# A minibinder for a Bacteroidota polyketide cyclase family protein

Our target is a protein from Bacteroidota, annotated as a polyketide cyclase/dehydrase/lipid transport protein.

Target sequence: MKYTVTNTINRPLNVVAAKFMEPDGALHWMEGLQKIERLSGDPYKVGAKSRFHSLHKNKEFVIDETILEQNMPHQIKFGFTSPMGYNEVEMVFEPIDDSTTRQVNNSYFQLKGFMKIAGPLMKGMFKKQSFKYLEAFREFAEK

The site has two sides. One is a helical stretch from Phe114 to Gln129, rich in hydrophobic side chains. The other is made of strands and loops, and takes in the segment from His56 to Phe61 along with Pro83 and Met84.

The binder has 73 residues, is mostly helical and ends in a short loop.

Starting binder: SEEERERRQVRKLVREIVKEIRRRLKGKGVEKEVEKAIKELRKTETIYEFFAVLKKFPVLGDIRSYFLPFIPN

Co-folded model of the target and the binder:
Amino acid sequence: MKYTVTNTINRPLNVVAAKFMEPDGALHWMEGLQKIERLSGDPYKVGAKSRFHSLHKNKEFVIDETILEQNMPHQIKFGFTSPMGYNEVEMVFEPIDDSTTRQVNNSYFQLKGFMKIAGPLMKGMFKKQSFKYLEAFREFAEK
Amino acid sequence: SEEERERRQVRKLVREIVKEIRRRLKGKGVEKEVEKAIKELRKTETIYEFFAVLKKFPVLGDIRSYFLPFIPN
Repeated sequence: MKYTVTNTINRPLNVVAAKFMEPDGALHWMEGLQKIERLSGDPYKVGAKSRFHSLHKNKEFVIDETILEQNMPHQIKFGFTSPMGYNEVEMVFEPIDDSTTRQVNNSYFQLKGFMKIAGPLMKGMFKKQSFKYLEAFREFAEK
Repeated sequence: SEEERERRQVRKLVREIVKEIRRRLKGKGVEKEVEKAIKELRKTETIYEFFAVLKKFPVLGDIRSYFLPFIPN
């Protein structure tokens, strides 16, 4: 299952990239995120592994993150492992002009079991949640 | 039709999720509630009805965890 979500951030590329790369910055904009545990590797380097501890409606879950590609300020790609299975997100940051950046998130999901059927049926809900994160980051980056 | 295609896919989903429900909840003393939930799942024809049944039955809480929000970075 694949989809793309985009947003426009009213800040220059270098500002957006700096906000995205802030140490533990995700704790400021990712709803439900409680803790980022560094597992191995250097932060923001290819192969770095982290564990995100999250709460959703009083249910705890973890998501393990690996950096697969790193070409900031222009592009970064993550692999994620969760109860749902495996997914990848490629983030592309494109300058529109001197004060505006376009964010493009390309998502790929390798679903398991019944989620192979449920995932495509719920694709709209997945896209909506992904865009909610894009909007939260935009707000964080623009403050 | 799109409605008939969704109905077929929801029925396929229900068949697969029933296998997982029974596997996870076997021997946990909730068999009557499980079978009631399965009966209602088999009546669903849309993804929204399917999700509504998952929310209706607390015994399906662990299965609902597969639908937690995803974190795109």

Every structure and every effect on binding here is computed by a predictive model, and none is measured. Each variant is made from the best design so far, which I call the incumbent, and is ranked against it. We begin with a binder that the model cannot place on the target with confidence.

## Helix 4, the terminal loop and helix 1

The predicted outcome of Y66Q is no real change in binding to the target. This edit, in the binder's helix 4, exchanges an aromatic ring for a flexible polar amide. Neither design has a dependable placement, so I have no contacts to compare, and a tie tells us little about what Tyr66 might do in a settled interface. The starting design remains the incumbent.

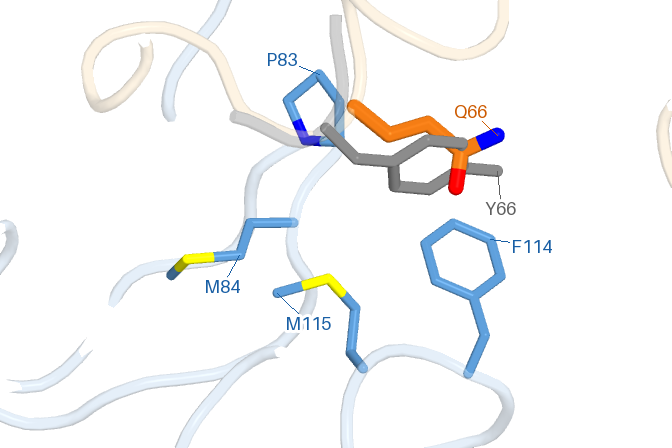
Y66Q is shown with the old side chain in gray, the new one in orange, and target Pro83, Met84, Phe114 and Met115 in blue. Only one of the repeated predictions is pictured each time, with dashes for its possible hydrogen bonds; only those that persist from model to model count as bonds in the text.

Variant F70G gives a loss of predicted affinity. Glycine strips a large hydrophobic ring from the binder's terminal loop and frees the backbone to move. Either could be costly, but with both poses uncertain, that is only an inference from chemistry. Phe70 stays.

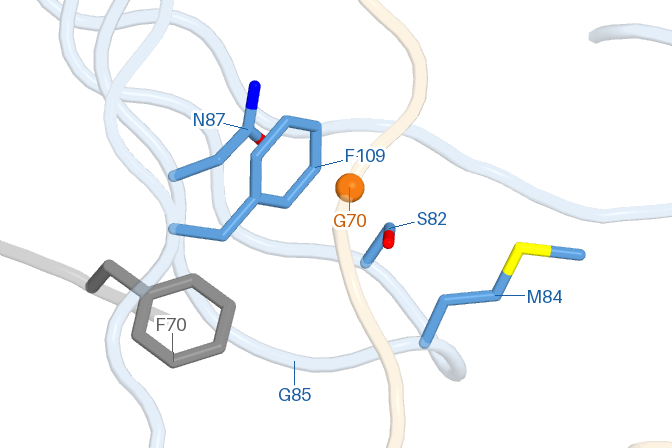
F70G appears in an overlay with target Ser82, Met84, Gly85, Asn87 and Phe109.

When you put F67W into the binder, computed affinity for the target falls. Tryptophan keeps this loop position aromatic, while adding bulk and a ring NH. The model still settles on no clear arrangement, so contacts cannot explain the drop. We keep Phe67.

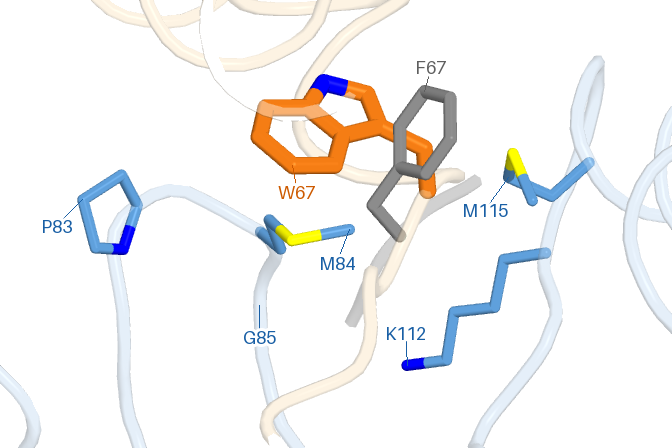
This overlay shows F67W with target Pro83, Met84, Gly85, Lys112 and Met115.

If I17H is introduced, binding is expected to weaken. A branched hydrocarbon in helix 1 becomes a polar imidazole ring. The position may prefer a nonpolar side chain, though neither complex is reliable enough to show why. The incumbent is unchanged.

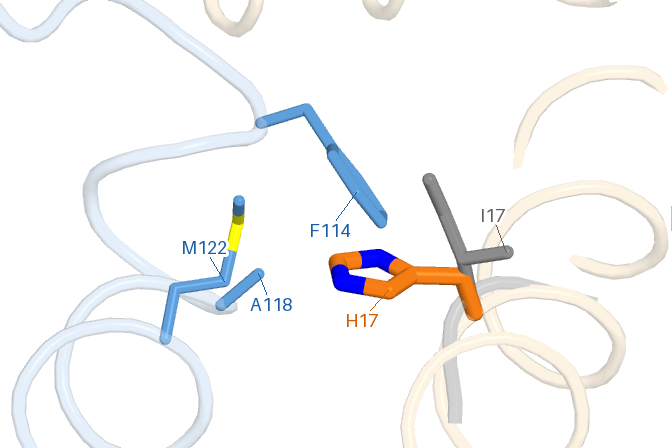
The two side chains of I17H are superposed beside target Phe114, Ala118 and Met122.

Now the binder is changed by N73D, and what follows is a large enhancement of predicted binding. With asparagine at the end of its chain, the binder has no trustworthy pose. With aspartate it has one, in which Asp73 forms a salt bridge to target Lys57. The two side chains are almost the same size and shape, so the negative charge is the likely cause, perhaps because it pins the loop to one spot on the target. This variant becomes the incumbent.

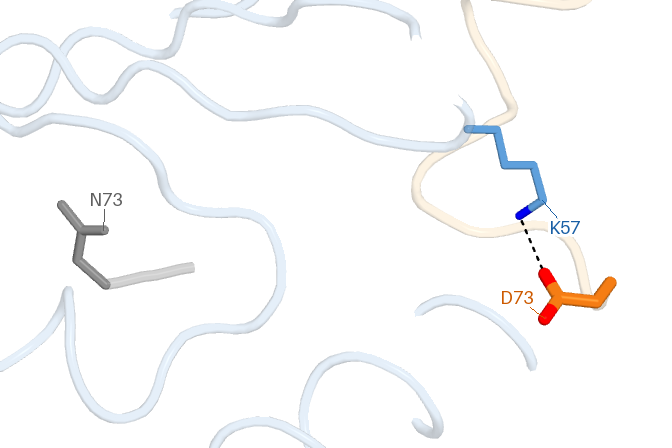
N73D is drawn in an overlay with target Lys57.

## Where helices meet helices

The modelled outcome of I47R is a large loss of binding. Ile47, in the binder's helix 3, rests against target Leu121 and Met122, whereas arginine only grazes Leu121 and Met125. A charged group is probably a poor partner for so greasy a surface. The disturbance also spreads: among other shifts, binder Val10 leaves target Leu121, and binder Arg64 comes near the similarly charged target Lys59. Ile47 stays.

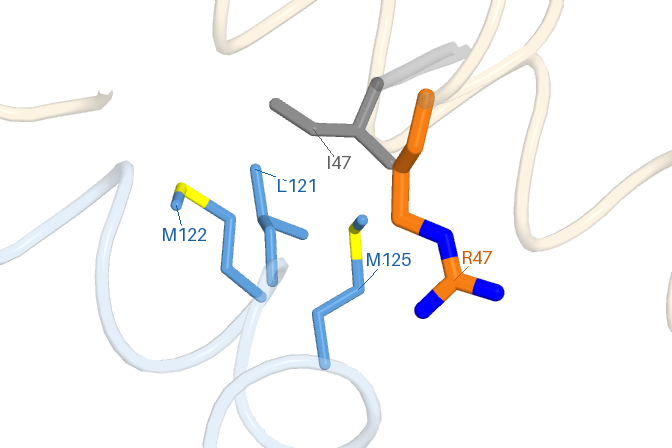
Here is I47R with target Leu121, Met122 and Met125.

Variant Q9F shows a steep drop in predicted affinity. Gln9 in helix 1 lies against target Leu121, and you might expect phenylalanine to suit a leucine neighbour. Yet the model can no longer place the binder with confidence. Perhaps the rigid ring does not fit where the slimmer glutamine does, but there are no new contacts to check that against. We keep Gln9.

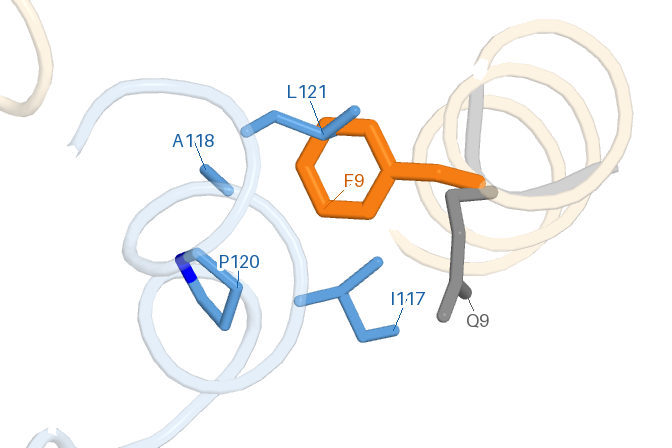
An overlay shows Q9F with target Ile117, Ala118, Pro120 and Leu121.

When you put L13N and Y66E into the binder together, computed affinity falls sharply. In the incumbent, Leu13 in helix 1 sits on target Ile117 and Ala118, and Tyr66 leans on target Phe114. The variant offers those nonpolar partners an amide and a carboxylate, and its pose becomes uncertain. Lost hydrophobic packing is a reasonable reading, although I cannot divide the blame between the edits. Neither is carried forward.

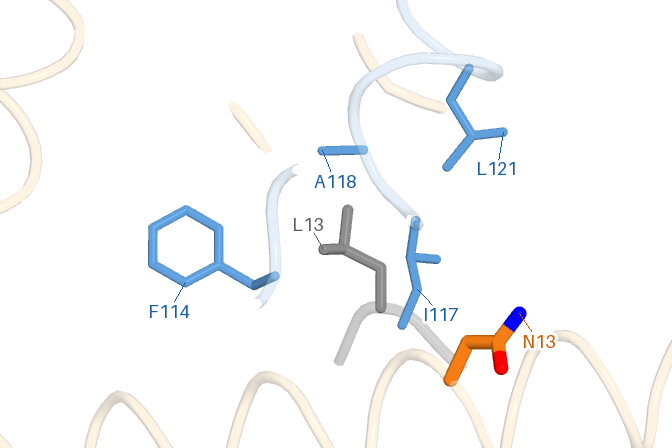
L13N is seen in an overlay with target Phe114, Ile117, Ala118 and Leu121.

## The terminal loop and the helices before it

If Y48L and L68P are introduced together, binding is predicted to improve. Position 48, in helix 3, touches target Met125 as either tyrosine or leucine. Position 68 changes partners entirely: leucine lies against target Lys57, Lys59 and Phe61, while proline nestles against Met84, Met122 and Phe126.

Its neighbours move too. Binder Pro69 gains a backbone hydrogen bond to target His56, and binder Phe70 trades target Met84 and Met122 for Met125. Proline restricts the backbone, so it may hold the loop in a shape that suits this surface, but this variant alone cannot assign the credit. Both edits pass into the new incumbent.

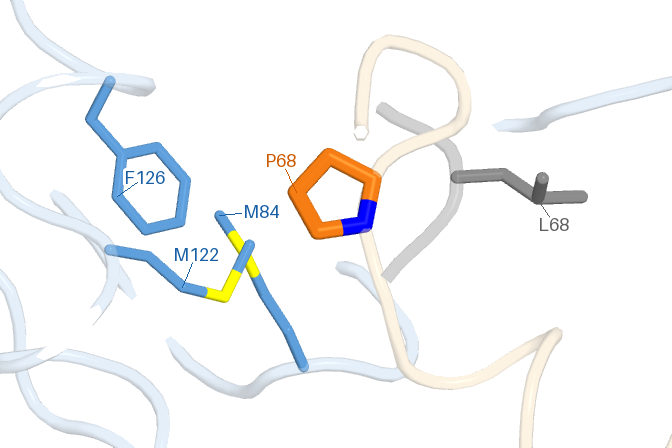
L68P is displayed in an overlay with target Met84, Met122 and Phe126.

The binder is next changed by P68L, and what follows is severe impairment of modelled binding. Proline's packing against target Met84, Met122 and Phe126 gives way to a complex with no reliable arrangement. Because Leu48 is still present, this reversal isolates position 68. The incumbent depends on Pro68, and Y48L alone does not deliver the gain. The proline stays.

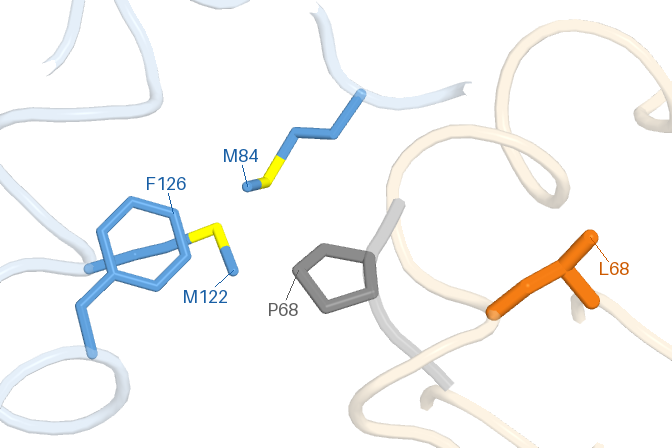
This view shows P68L with target Met84, Met122 and Phe126.

The predicted outcome of P69Q is a large loss of binding. Binder Pro69 fits against target His56 and Phe61, besides making its backbone hydrogen bond to His56. With glutamine, the binder's placement is in doubt. I would infer that a flexible polar residue supplies neither the compact nonpolar ring nor the backbone geometry of proline. The incumbent stands.

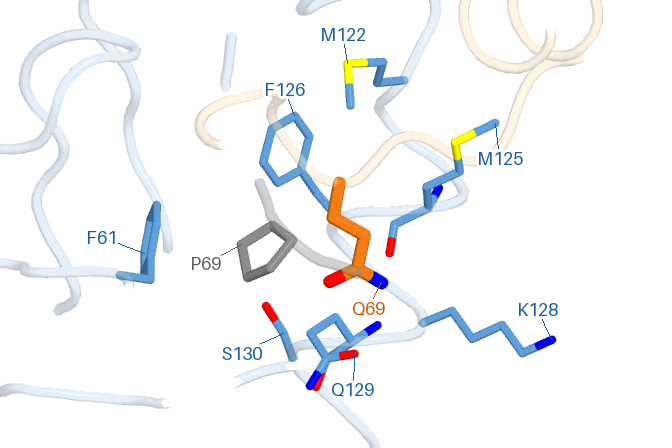
P69Q is overlaid among target residues including Phe61, Met125, Phe126 and Gln129.

Variant S65A comes out level in predicted affinity. Ser65, in helix 4, only brushes target Lys59 and Pro83, and alanine only brushes Pro83, so the hydroxyl seems to contribute little. Binder Lys55 also ceases to sit near target Lys57, and separating those like charges brings no evident benefit. The edit is not carried forward.

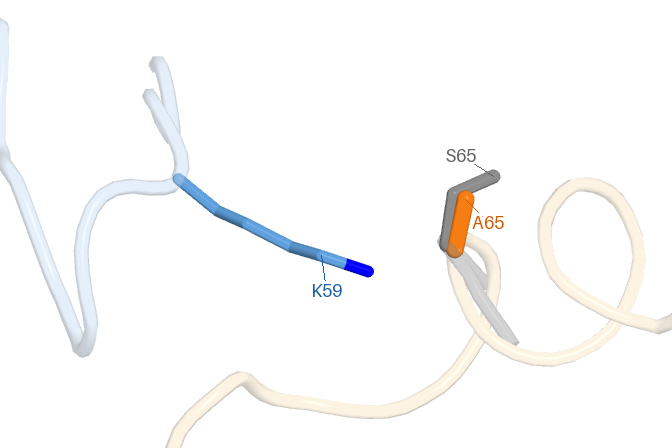
S65A is pictured with target Lys59.

When you put I71M into the binder, modelled affinity falls. Ile71 in the loop hardly reaches target Met122, whereas the longer methionine makes real contact with Met122 and Met125. Elsewhere, binder Ile47 gains target Met122, but binder Phe51 loses Met125. The methionine may be displacing a more useful aromatic contact, a reminder that more packing at the edited residue need not help the whole interface. We keep Ile71.

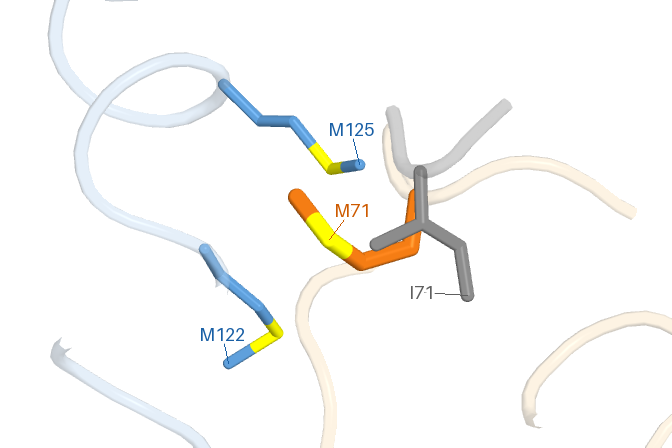
I71M appears beside target Met122 and Met125.

If P69Y is introduced, binding is expected to weaken greatly. Tyrosine could in principle stack with target His56 or Phe61, the rings that Pro69 touches, yet no convincing pose emerges. With both an amide and an aromatic faring badly here, proline's particular shape and constraint look like what matters. Pro69 stays.

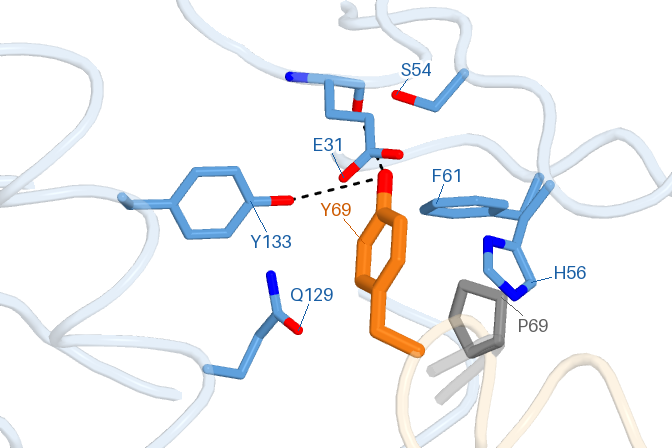
P69Y is drawn with target Glu31, Ser54, His56, Phe61, Gln129 and Tyr133.

The binder is changed by P68Q, and what follows is impairment of predicted binding. Glutamine gives up target Met84, Met122 and Phe126 and merely skims His56 and Lys57. Next door, binder Pro69 loses its hydrogen bond to target His56. That fits the idea that Pro68 positions its neighbour as well as making contacts of its own, and it remains in the incumbent.

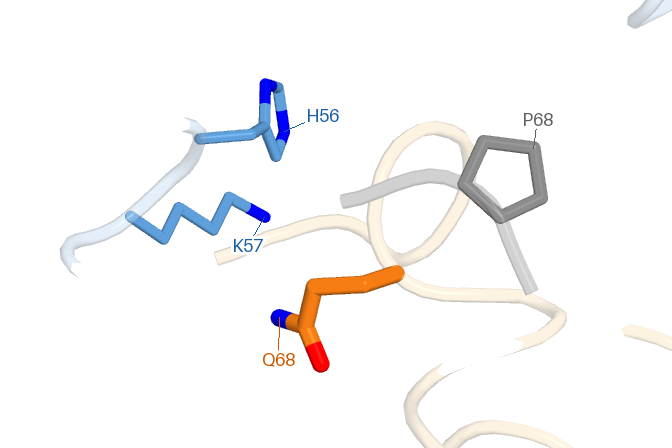
An overlay presents P68Q with target His56 and Lys57.

## Around target Phe114 and along the loop

The computed outcome of I17V is a gain in binding to the target. Valine is one carbon shorter than isoleucine, and from helix 1 both touch target Phe114. The differences lie elsewhere: binder Tyr66 picks up target Met115, binder Pro68 lets go of target Met84, and binder Lys55 is no longer near target Lys57.

Those lysines also part in S65A without benefit, so their separation is unlikely to be the whole story. A smaller side chain that is still nonpolar may let the helices settle more comfortably, though the contacts do not establish this. The variant takes over as incumbent.

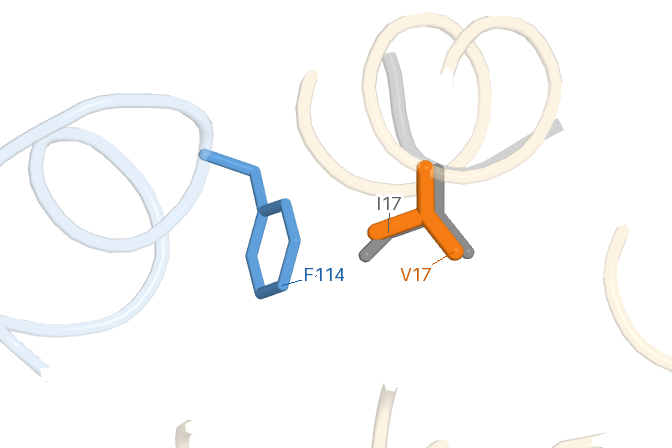
I17V is shown next to target Phe114.

The variant with Y66L and P68E suffers a large loss of predicted affinity. Leu66 keeps target Phe114 but lacks tyrosine's contact with Met115. Glu68 leaves target Met122 and Phe126 to form a salt bridge with Lys57, and binder Pro69 no longer rests against target His56. Either edit could be responsible, though the other replacements of Pro68 make that position a suspect. A new salt bridge is evidently not enough to compensate, and neither edit is kept.

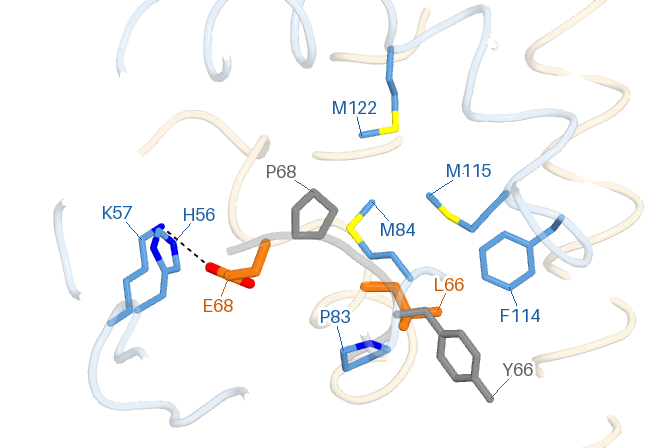
Y66L and P68E are shown with target residues including His56, Lys57, Phe114, Met115 and Met122.

When you put V17I and P69V into the binder, predicted affinity falls a long way. In the incumbent, Val17 meets target Phe114 and Pro69 meets target His56 and Phe61, but the variant cannot be reliably placed. V17I alone would simply restore the previous incumbent, which has a clear pose, so the further damage points to P69V. Even a small hydrophobic residue seems unable to stand in for this proline. Both edits are dropped.

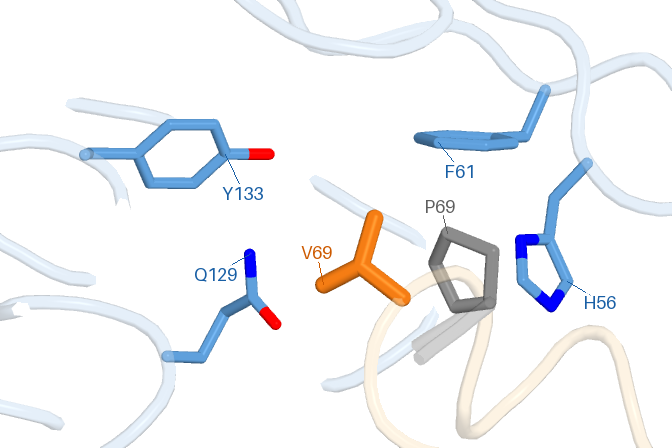
P69V is pictured with target His56, Phe61, Gln129 and Tyr133.

## The interface as a whole

The best design of the series carries I17V, Y48L, L68P and N73D. It ranks far above the start in predicted binding, and its interface is modelled with confidence.

Final binder: SEEERERRQVRKLVREVVKEIRRRLKGKGVEKEVEKAIKELRKTETILEFFAVLKKFPVLGDIRSYFPPFIPD

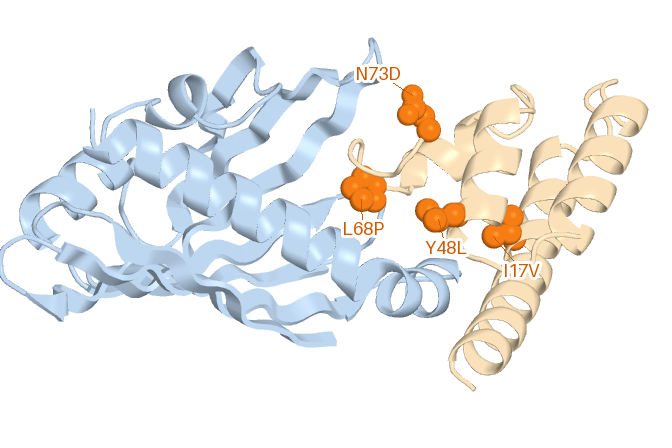
The whole final complex has the target in pale blue and the binder in pale orange, with side chains that differ from the start as orange spheres.

So what does this target want? Along its helical stretch, the predictions favor closely fitted, largely nonpolar packing. Binder Leu13, Val17, Ile63, Tyr66 and Phe67 gather around target Phe114. Binder Gln9, Val10 and Ile47 cover target Leu121, while binder Phe51, Phe70 and Pro72 meet target Met125. Several of these are never edited, so their roles rest on the modelled structure alone. At position 17, valine is the best of the residues tried.

In the binder's terminal loop, the predictions favor rigidity followed by a negative charge: Pro68 against target Met122 and Phe126, Pro69 against target His56 and Phe61, and Asp73 paired with target Lys57.

They argue against replacing either proline, putting arginine at 47, or making 13 and 66 polar together. They also disfavor phenylalanine at 9 and methionine at 71 and, on evidence from uncertain poses, tryptophan at 67 and glycine at 70. The binder they prefer has a hydrophobic face with side chains sized to fit, a loop stiffened by prolines, and an aspartate at its tip.